Redesigning a minibinder against a Bacteroidota Hsp90 activator homologue

The target is the Activator of Hsp90 ATPase homologue 1/2-like C-terminal domain-containing protein from Bacteroidota.

Target sequence: MFEKMSNQDFTLTLLVDRSPSEVFRVIKNVPGWWSGMHGEEFEGKWDNVNDEFSFTAAGGAHYNRQKLVELVPGKKIIWLVTESELSYIVDTDEWVGTQICFELFEEDNGTKIVFTHKGLTPEVECYGSCSVSWTDYLQQRLLKALSSN

Starting binder sequence: GAEEELREYLREARRAMEEAKRIPDLKERARHAIDFLKNNKPTQRPEKPRQAHLLSSLRFLAYSGAENLAEMSPEEINELLREFEEFIDAIEQ

Co-folded model of the target and the binder:
């Protein structure tokens, strides 16, 4: 029997005791949670659809540029990666065309956050390091930002 | 092919690690190892996903090490150098 290869996009689910509108505000403020681990620097805007920002981390090992392409208040935020230079891999532009997606669902006592990096699958070169980094940012930095008063 | 190129890269990486061990100054030792890993990569990605993932993690660690080296303690530097060798071993398995 031949086993089919998984091609599932990286995804992570978080459950928090904050309202969808509070979670939405925190996630939309990208430097507030996508920071504090690898000397991250940001340039640009993250307020309105078509806003763009750049992200640089780990002394230039990771550069990307993203465009905010969907914004549904309290429910959904999607960025499109338009530029990428991941200097630590062979295919440095691997993130281009992928999407960074947050979907928010109201639950009885809070919000379910579903993060998906569409196009980041086990077949891409950076999956090992990128999936670990996403997990660390989301479970450490985003959770901390949602706990701040 | 890609497998032979990866094997050659790993051989050169080990040589760089051994050269670093002969450098007395710990920060210069780490810089030597980091510089090899940052400045050299195979021209083809490893064919096996596991190897590709490990290599990208190794090289990312080198970039992160370069960013932080000035502020690292001797213990952190020694751990970084140990991790480089552990990644190289893992890729070869």
């Amino acid at each position: 029997m031949f086993e089919k290869m998984s091609n599932q996009d990286f995804t992570l689910t978080l459950l928090v005791d904050r309202s969808p509108s509070e979670v939405f505000r925190v996630i939309k403020n990208v430097p507030g949670w996508w920071s504090g681990m690898h000397g991250e620097e940001f340039e640009g805007k993250w307020d309105n659809v078509n806003d763009e920002f750049s992200f640089t981390a780990a002394g230039g090992a990771h550069y990307n540029r993203q465009k905010l392409v969907e914004l549904v208040p309290g429910k959904k935020i999607i960025w499109l990666v338009t530029e990428s230079e991941l200097s630590y891999i062979v295919d440095t532009d691997e993130w281009v065309g992928t999407q960074i997606c947050f979907e928010l669902f109201e639950e009885d006592n809070g919000t379910k956050i579903v993060f998906t990096h569409k196009g980041l699958t086990p077949e891409v070169e950076c999956y090992g390091s990128c999936s670990v980094s996403w997990t660390d940012y989301l479970q450490q930095r985003l959770l901390k930002a949602l706990s701040s008063n | 092919g890609a497998e032979e190129e990866l094997r050659e890269y790993l051989r050169e990486a080990r040589r760089a690690m051994e050269e670093a061990k002969r450098i007395p100054d710990l920060k210069e030792r780490a810089r030597h190892a980091i510089d090899f890993l940052k400045n050299n990569k195979p021209t083809q990605r490893p064919e096996k996903p596991r190897q590709a993932h490990l290599l990208s993690s190794l090289r990312f660690l080198a970039y992160s090490g370069a960013e932080n080296l000035a502020e690292m303690s001797p213990e952190e530097i020694n751990e970084l150098l140990r991790e480089f060798e552990e990644f190289i071993d893992a890729i070869e398995q």

Every structure and binding effect described here is a computed prediction, not a measurement.

1. The binder's Ser56, in helix 3, rests against target Tyr88 and hydrogen bonds to the Glu125 backbone. Binder Glu67 touches target Ala58 and bonds to the Gly59 backbone. Does changing serine 56 to aspartate and glutamate 67 to histidine make binding less effective? Result: Yes, it is predicted to be far less effective. His67 touches target Ala58 and Gly59, while Asp56 meets target Tyr88 and Ile89 and sits near the negative Glu125. Binder His53 loses target Pro122. Crowding and repulsion at position 56 are plausible causes, though neither replacement is isolated. The starting sequence remains the working design.

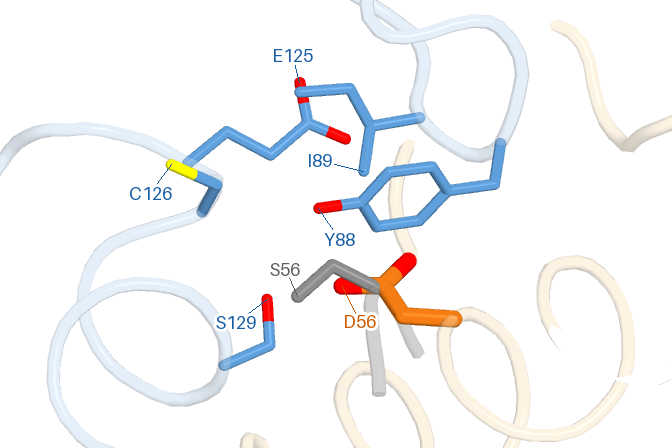
Serine 56 to aspartate, with the old side chain gray, the new one orange, and target residues including Tyr88, Ile89 and Glu125 blue. In every panel, a dashed line is a polar contact in that particular model; the discussion ignores those that don't recur across predictions.

2. The binder's Arg59, also in helix 3, lies against target Tyr88 and hydrogen bonds to the backbone of Ser87 and Tyr88. Does arginine 59 to tyrosine raise, lower or preserve binding? Result: It sharply lowers predicted binding. Tyr59 still touches target Tyr88 but loses the hydrogen bonds, and new polar contacts from binder Lys41 and Arg45 do not compensate. Arginine's long reach and hydrogen bond donors probably suit this exposed loop backbone.

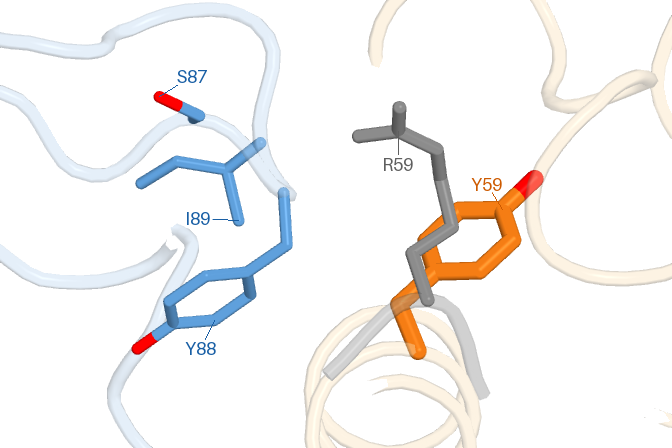
Arginine 59 to tyrosine, beside target Ser87, Tyr88 and Ile89.

3. From a binder loop, Arg45 touches target Val90 and Glu125 and hydrogen bonds to the Glu123 backbone. True or false: arginine 45 to asparagine makes a weaker binder? Result: True, it is predicted to be weaker. Asn45 keeps only target Glu125, suggesting that a short polar side chain covers Val90 poorly.

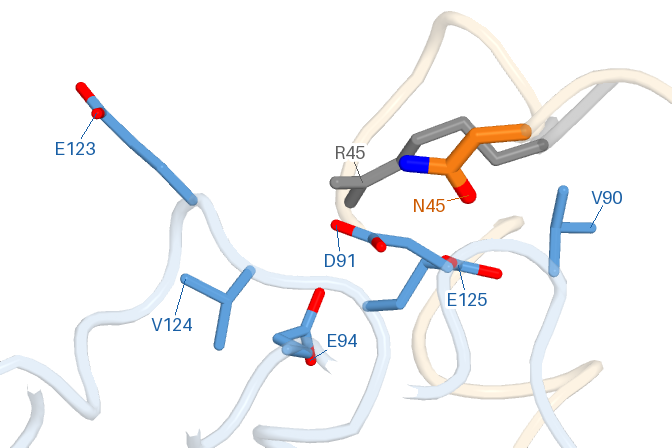
Arginine 45 to asparagine, near target Val90, Glu123 and Glu125.

4. The binder's His53, in helix 3, hydrogen bonds to the backbone of target Pro122 and Val124 and touches Pro122, Tyr127 and Gly128. Binder Arg50 has no lasting target contact. Is a design combining arginine 45 to lysine, arginine 50 to glutamate and histidine 53 to glutamine predicted to bind more strongly? Result: No, it appears comparable and is not kept. Lys45 retains target Val90 and Glu125 and forms a salt bridge with Asp91. Gln53 keeps target Pro122 and Tyr127 but loses Val124 and Gly128, while Glu50 stays uninvolved. Gains and losses may cancel.

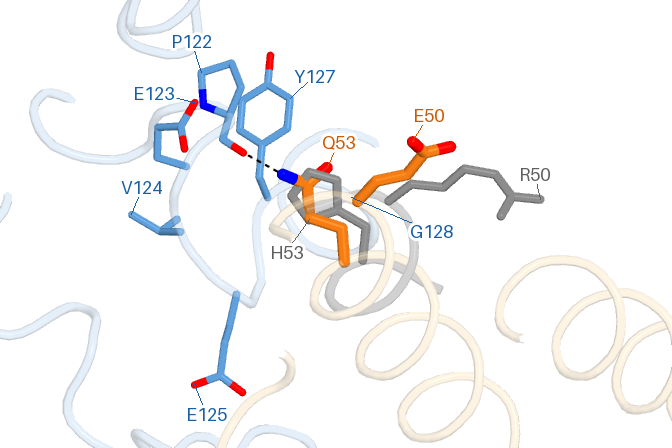
Histidine 53 to glutamine and arginine 50 to glutamate, with target Pro122, Val124 and Tyr127.

5. The binder's Ser56 still touches target Tyr88 and bonds to the Glu125 backbone. What verdict would you give serine 56 to glutamate? Result: Unfavourable; predicted binding falls steeply. Glu56 reaches target Tyr88 and Ile89 and hydrogen bonds to Ser129, but the Glu125 bond disappears, as do those from binder His53 to target Pro122 and Val124. The larger side chain may push that target loop away.

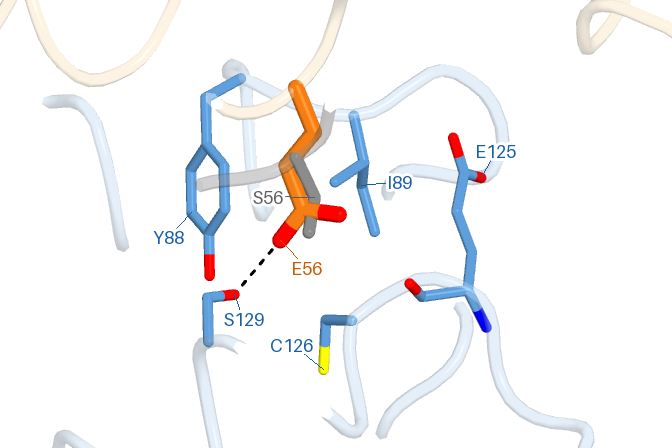
Serine 56 to glutamate, among target Tyr88, Ile89, Glu125 and Ser129.

6. The binder's loop residue Lys41 touches target Val90 and hydrogen bonds to the Ile89 backbone. Does lysine 41 to phenylalanine render the binder less effective? Result: No; it is modelled as about equally effective, and lysine stays. Phe41 lies across target Tyr88, Ile89 and Val90, and this broader nonpolar contact perhaps offsets the lost hydrogen bond.

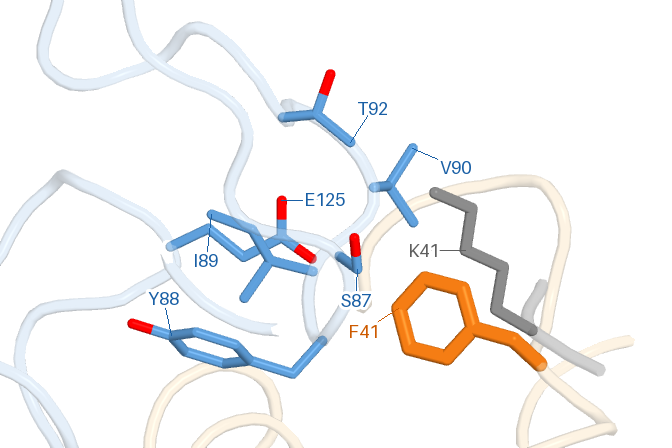
Lysine 41 to phenylalanine, beside target Tyr88, Ile89 and Val90.

7. Along binder helix 3, His53 holds the target's Pro122 loop, Tyr63 touches target Ala61, Ser87 and Tyr88, and Glu67 meets target Ala58 and Gly59. Do histidine 53 to asparagine, tyrosine 63 to phenylalanine and glutamate 67 to tyrosine together raise, lower or preserve binding? Result: They raise predicted binding, and all enter the working design. Asn53 keeps the bond to target Pro122 but not to Val124, and Phe63 retains tyrosine's partners. Tyr67 spreads over target Gly39, Ala58 and Gly59. A ring may cover these small residues well, but no single replacement can take the credit.

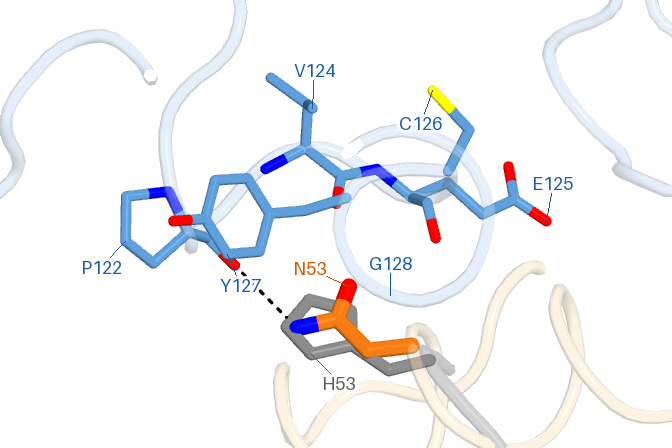
Histidine 53 to asparagine, with target Pro122, Val124, Tyr127 and Gly128.

8. In the new working design, Ser56 still hydrogen bonds to the target's Glu125 backbone. True or false: serine 56 to aspartate, on its own, weakens binding? Result: True, predicted binding becomes much weaker. The binder cannot be placed reliably, so there are no new contacts to read. Extra bulk and negative charge near target Glu125 are the likely problems.

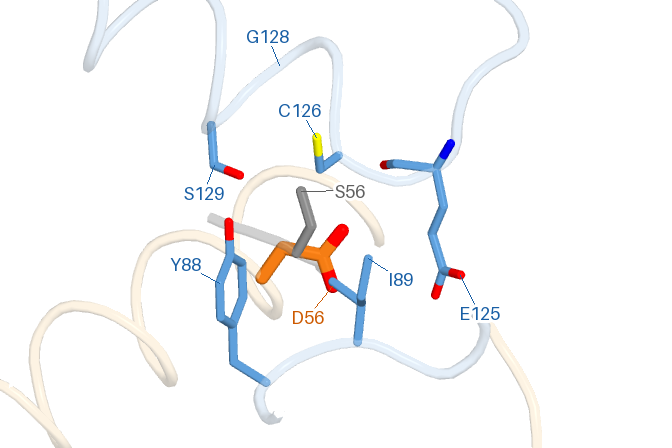
Serine 56 to aspartate, with target Tyr88, Glu125 and Ser129.

9. Binder Lys41 bonds to the target backbone at Ile89, binder Arg59 does so at Ser87 and Tyr88, and the binder's loop residue Gln44 grazes target Val90. Is a design with lysine 41 to leucine, glutamine 44 to arginine and arginine 59 to methionine predicted to bind more strongly? Result: No, it is expected to bind far more weakly. Leu41 and Arg44 only brush the target, and Met59 merely leans on its Tyr88. Leucine and methionine side chains cannot donate hydrogen bonds, which probably loosens the grip on this loop.

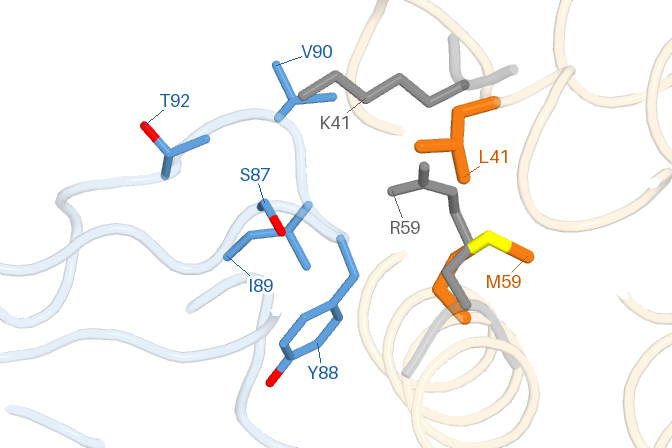
Arginine 59 to methionine and lysine 41 to leucine, near target Ser87, Tyr88 and Ile89.

10. The binder's loop residue Pro42 skims target Val90, while its Ser56 bonds to target Glu125. What verdict would you give proline 42 to lysine with serine 56 to asparagine? Result: Unfavourable; computed binding drops greatly. Lys42 remains peripheral. Asn56 keeps the backbone bond and adds target Tyr88 and Ile89, yet binder Arg45, Ala52 and Asn53 lose contacts with target Glu123, Glu125 and Tyr127, respectively. Even uncharged bulk at position 56 seems disruptive, although losing proline may contribute.

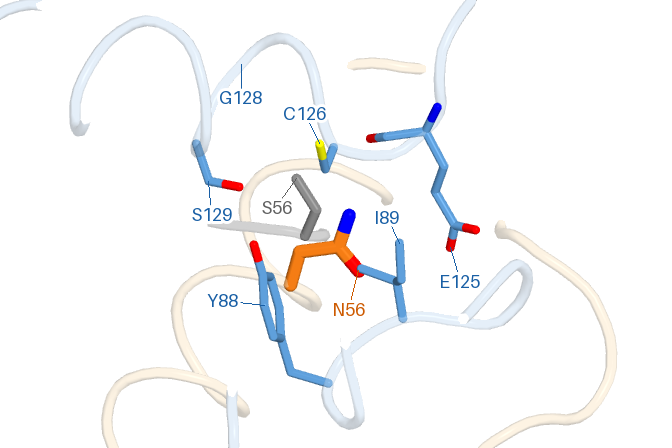
Serine 56 to asparagine, among target Tyr88, Ile89 and Glu125.

11. The binder's Lys41 and Arg59 hydrogen bond to the target backbone from Ser87 to Ile89. Do lysine 41 to histidine and arginine 59 to glutamate render the binder less effective? Result: Yes, far less effective in the prediction. No dependable bound arrangement emerges, so contacts cannot explain this. One likely factor is that glutamate cannot donate hydrogen bonds as arginine does.

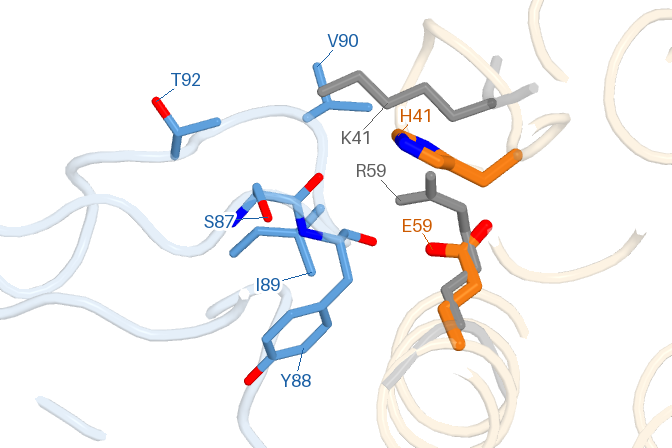
Arginine 59 to glutamate and lysine 41 to histidine, with target Ser87, Tyr88 and Ile89.

12. The binder's Ser56 retains its hydrogen bond to the target's Glu125 backbone. Does serine 56 to glycine raise, lower or preserve binding? Result: It raises predicted binding and joins the working design. Gly56 has only faint contact with target Tyr88, Ile89 and Ser129, so its contacts do not explain the gain. Since every design with a larger residue here fares badly, removing the side chain may let the helix settle more comfortably.

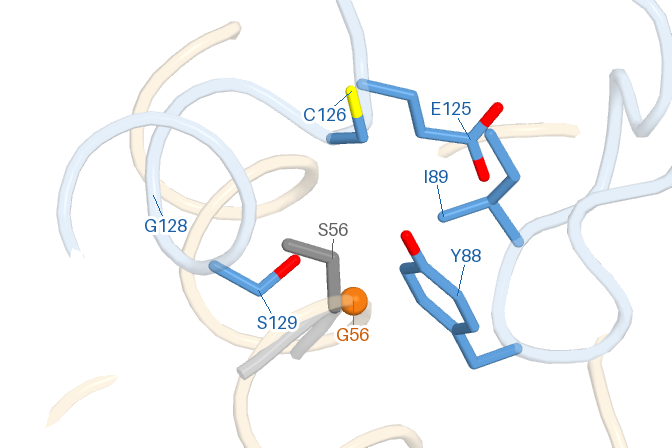
Serine 56 to glycine, near target Tyr88, Ile89, Glu125 and Ser129.

13. Binder Arg45 now touches target Val90 and Glu125, forms a salt bridge with Asp91 and bonds to the Glu123 backbone. In helix 3, binder Ser64 grazes target His38 and Ala58. True or false: arginine 45 to valine with serine 64 to valine makes a weaker binder? Result: False, it is predicted to be stronger, and both replacements are kept. Val45 gives up the polar bonds but still covers target Val90 and Glu125. Val64 settles against target His38, which binder Phe60 releases. Compact nonpolar contact probably helps, though either valine could be responsible.

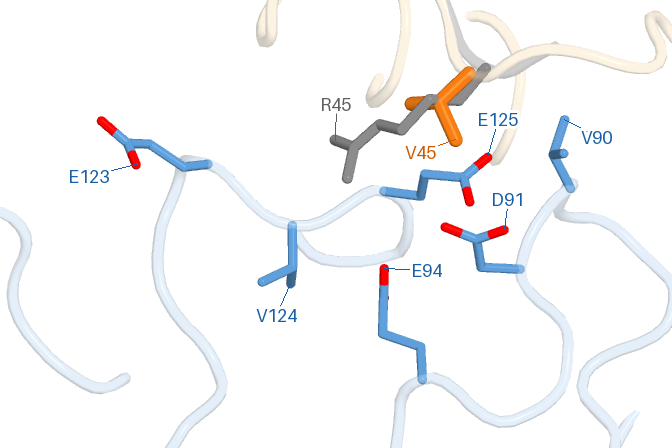
Arginine 45 to valine, beside target Val90, Asp91, Glu123 and Glu125.

14. The binder's Tyr67 covers target His38, Gly39, Ala58 and Gly59. Is the tyrosine 67 to valine design predicted to bind more strongly? Result: No, it appears comparable, and tyrosine stays. Val67 touches only target Ala58, which binder Phe60 now also reaches. The ring's wider coverage therefore seems dispensable in this setting.

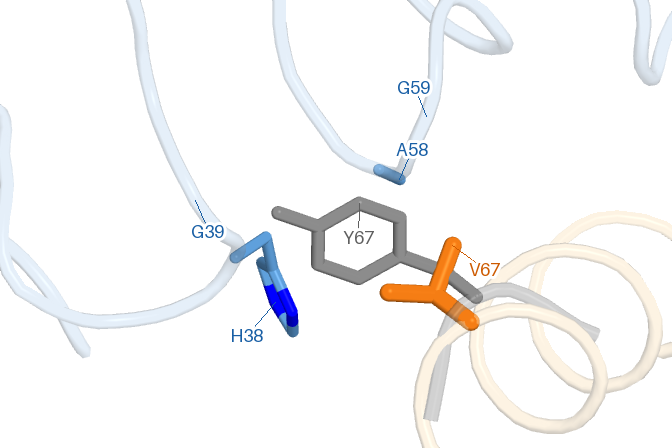
Tyrosine 67 to valine, with target His38, Gly39, Ala58 and Gly59.

15. The binder's Phe60, in helix 3, rests on target Tyr88 and Ser129. What verdict would you give phenylalanine 60 to tyrosine? Result: Neutral; predicted binding is about flat, and phenylalanine stays. Tyr60 keeps those partners and hydrogen bonds to target Ser133. The new bond may only repay the cost of taking the hydroxyl out of water.

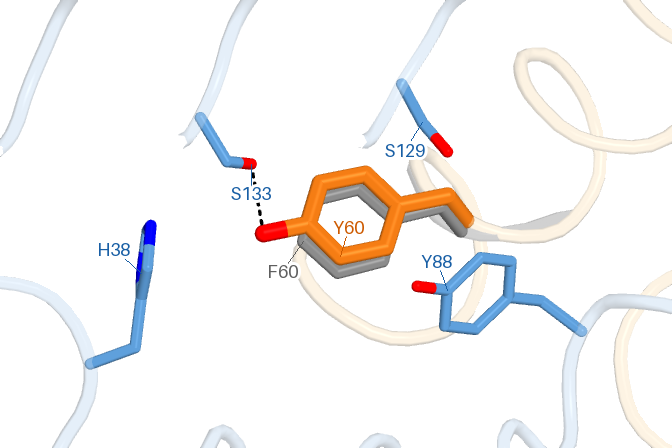
Phenylalanine 60 to tyrosine, near target Tyr88, Ser129 and Ser133.

The best design overall is design 13, which carries Val45, Asn53, Gly56, Phe63, Val64 and Tyr67. Its interface is modelled with confidence, and it is predicted to bind far better than the start.

Final binder sequence: GAEEELREYLREARRAMEEAKRIPDLKERARHAIDFLKNNKPTQVPEKPRQANLLGSLRFLAFVGAYNLAEMSPEEINELLREFEEFIDAIEQ

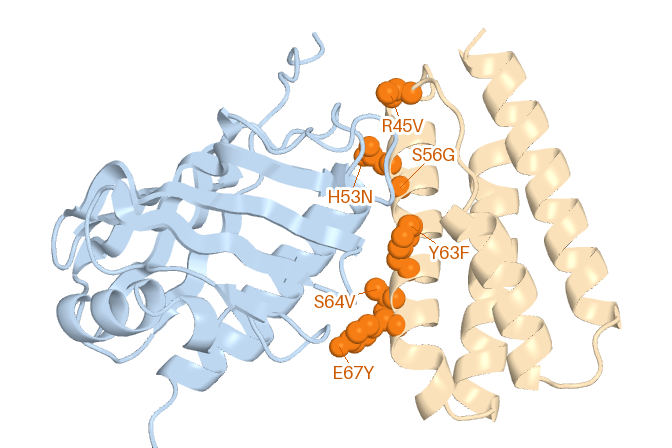
The final complex, with the target pale blue, the binder pale orange, and side chains that differ from the start as orange spheres.

The predictions favour a helix that fits closely against the target's Tyr88 and Glu125 loops. On the binder, that means glycine at position 56 and arginine at 59, which hydrogen bonds to the backbone of target Ser87 and Tyr88. Aromatic rings at binder positions 60 and 63 lie against target Tyr88, and a polar side chain at 53 bonds to the target backbone, at Val124 in the final design.

Around this core, the predictions favour valines at binder positions 45 and 64, tested together, against target Val90 and His38. The edges are more forgiving: binder position 41 accepts lysine or phenylalanine, and 67 accepts tyrosine or valine. They argue against aspartate, glutamate or asparagine at 56, against asparagine at 45, and against giving up the arginine at 59.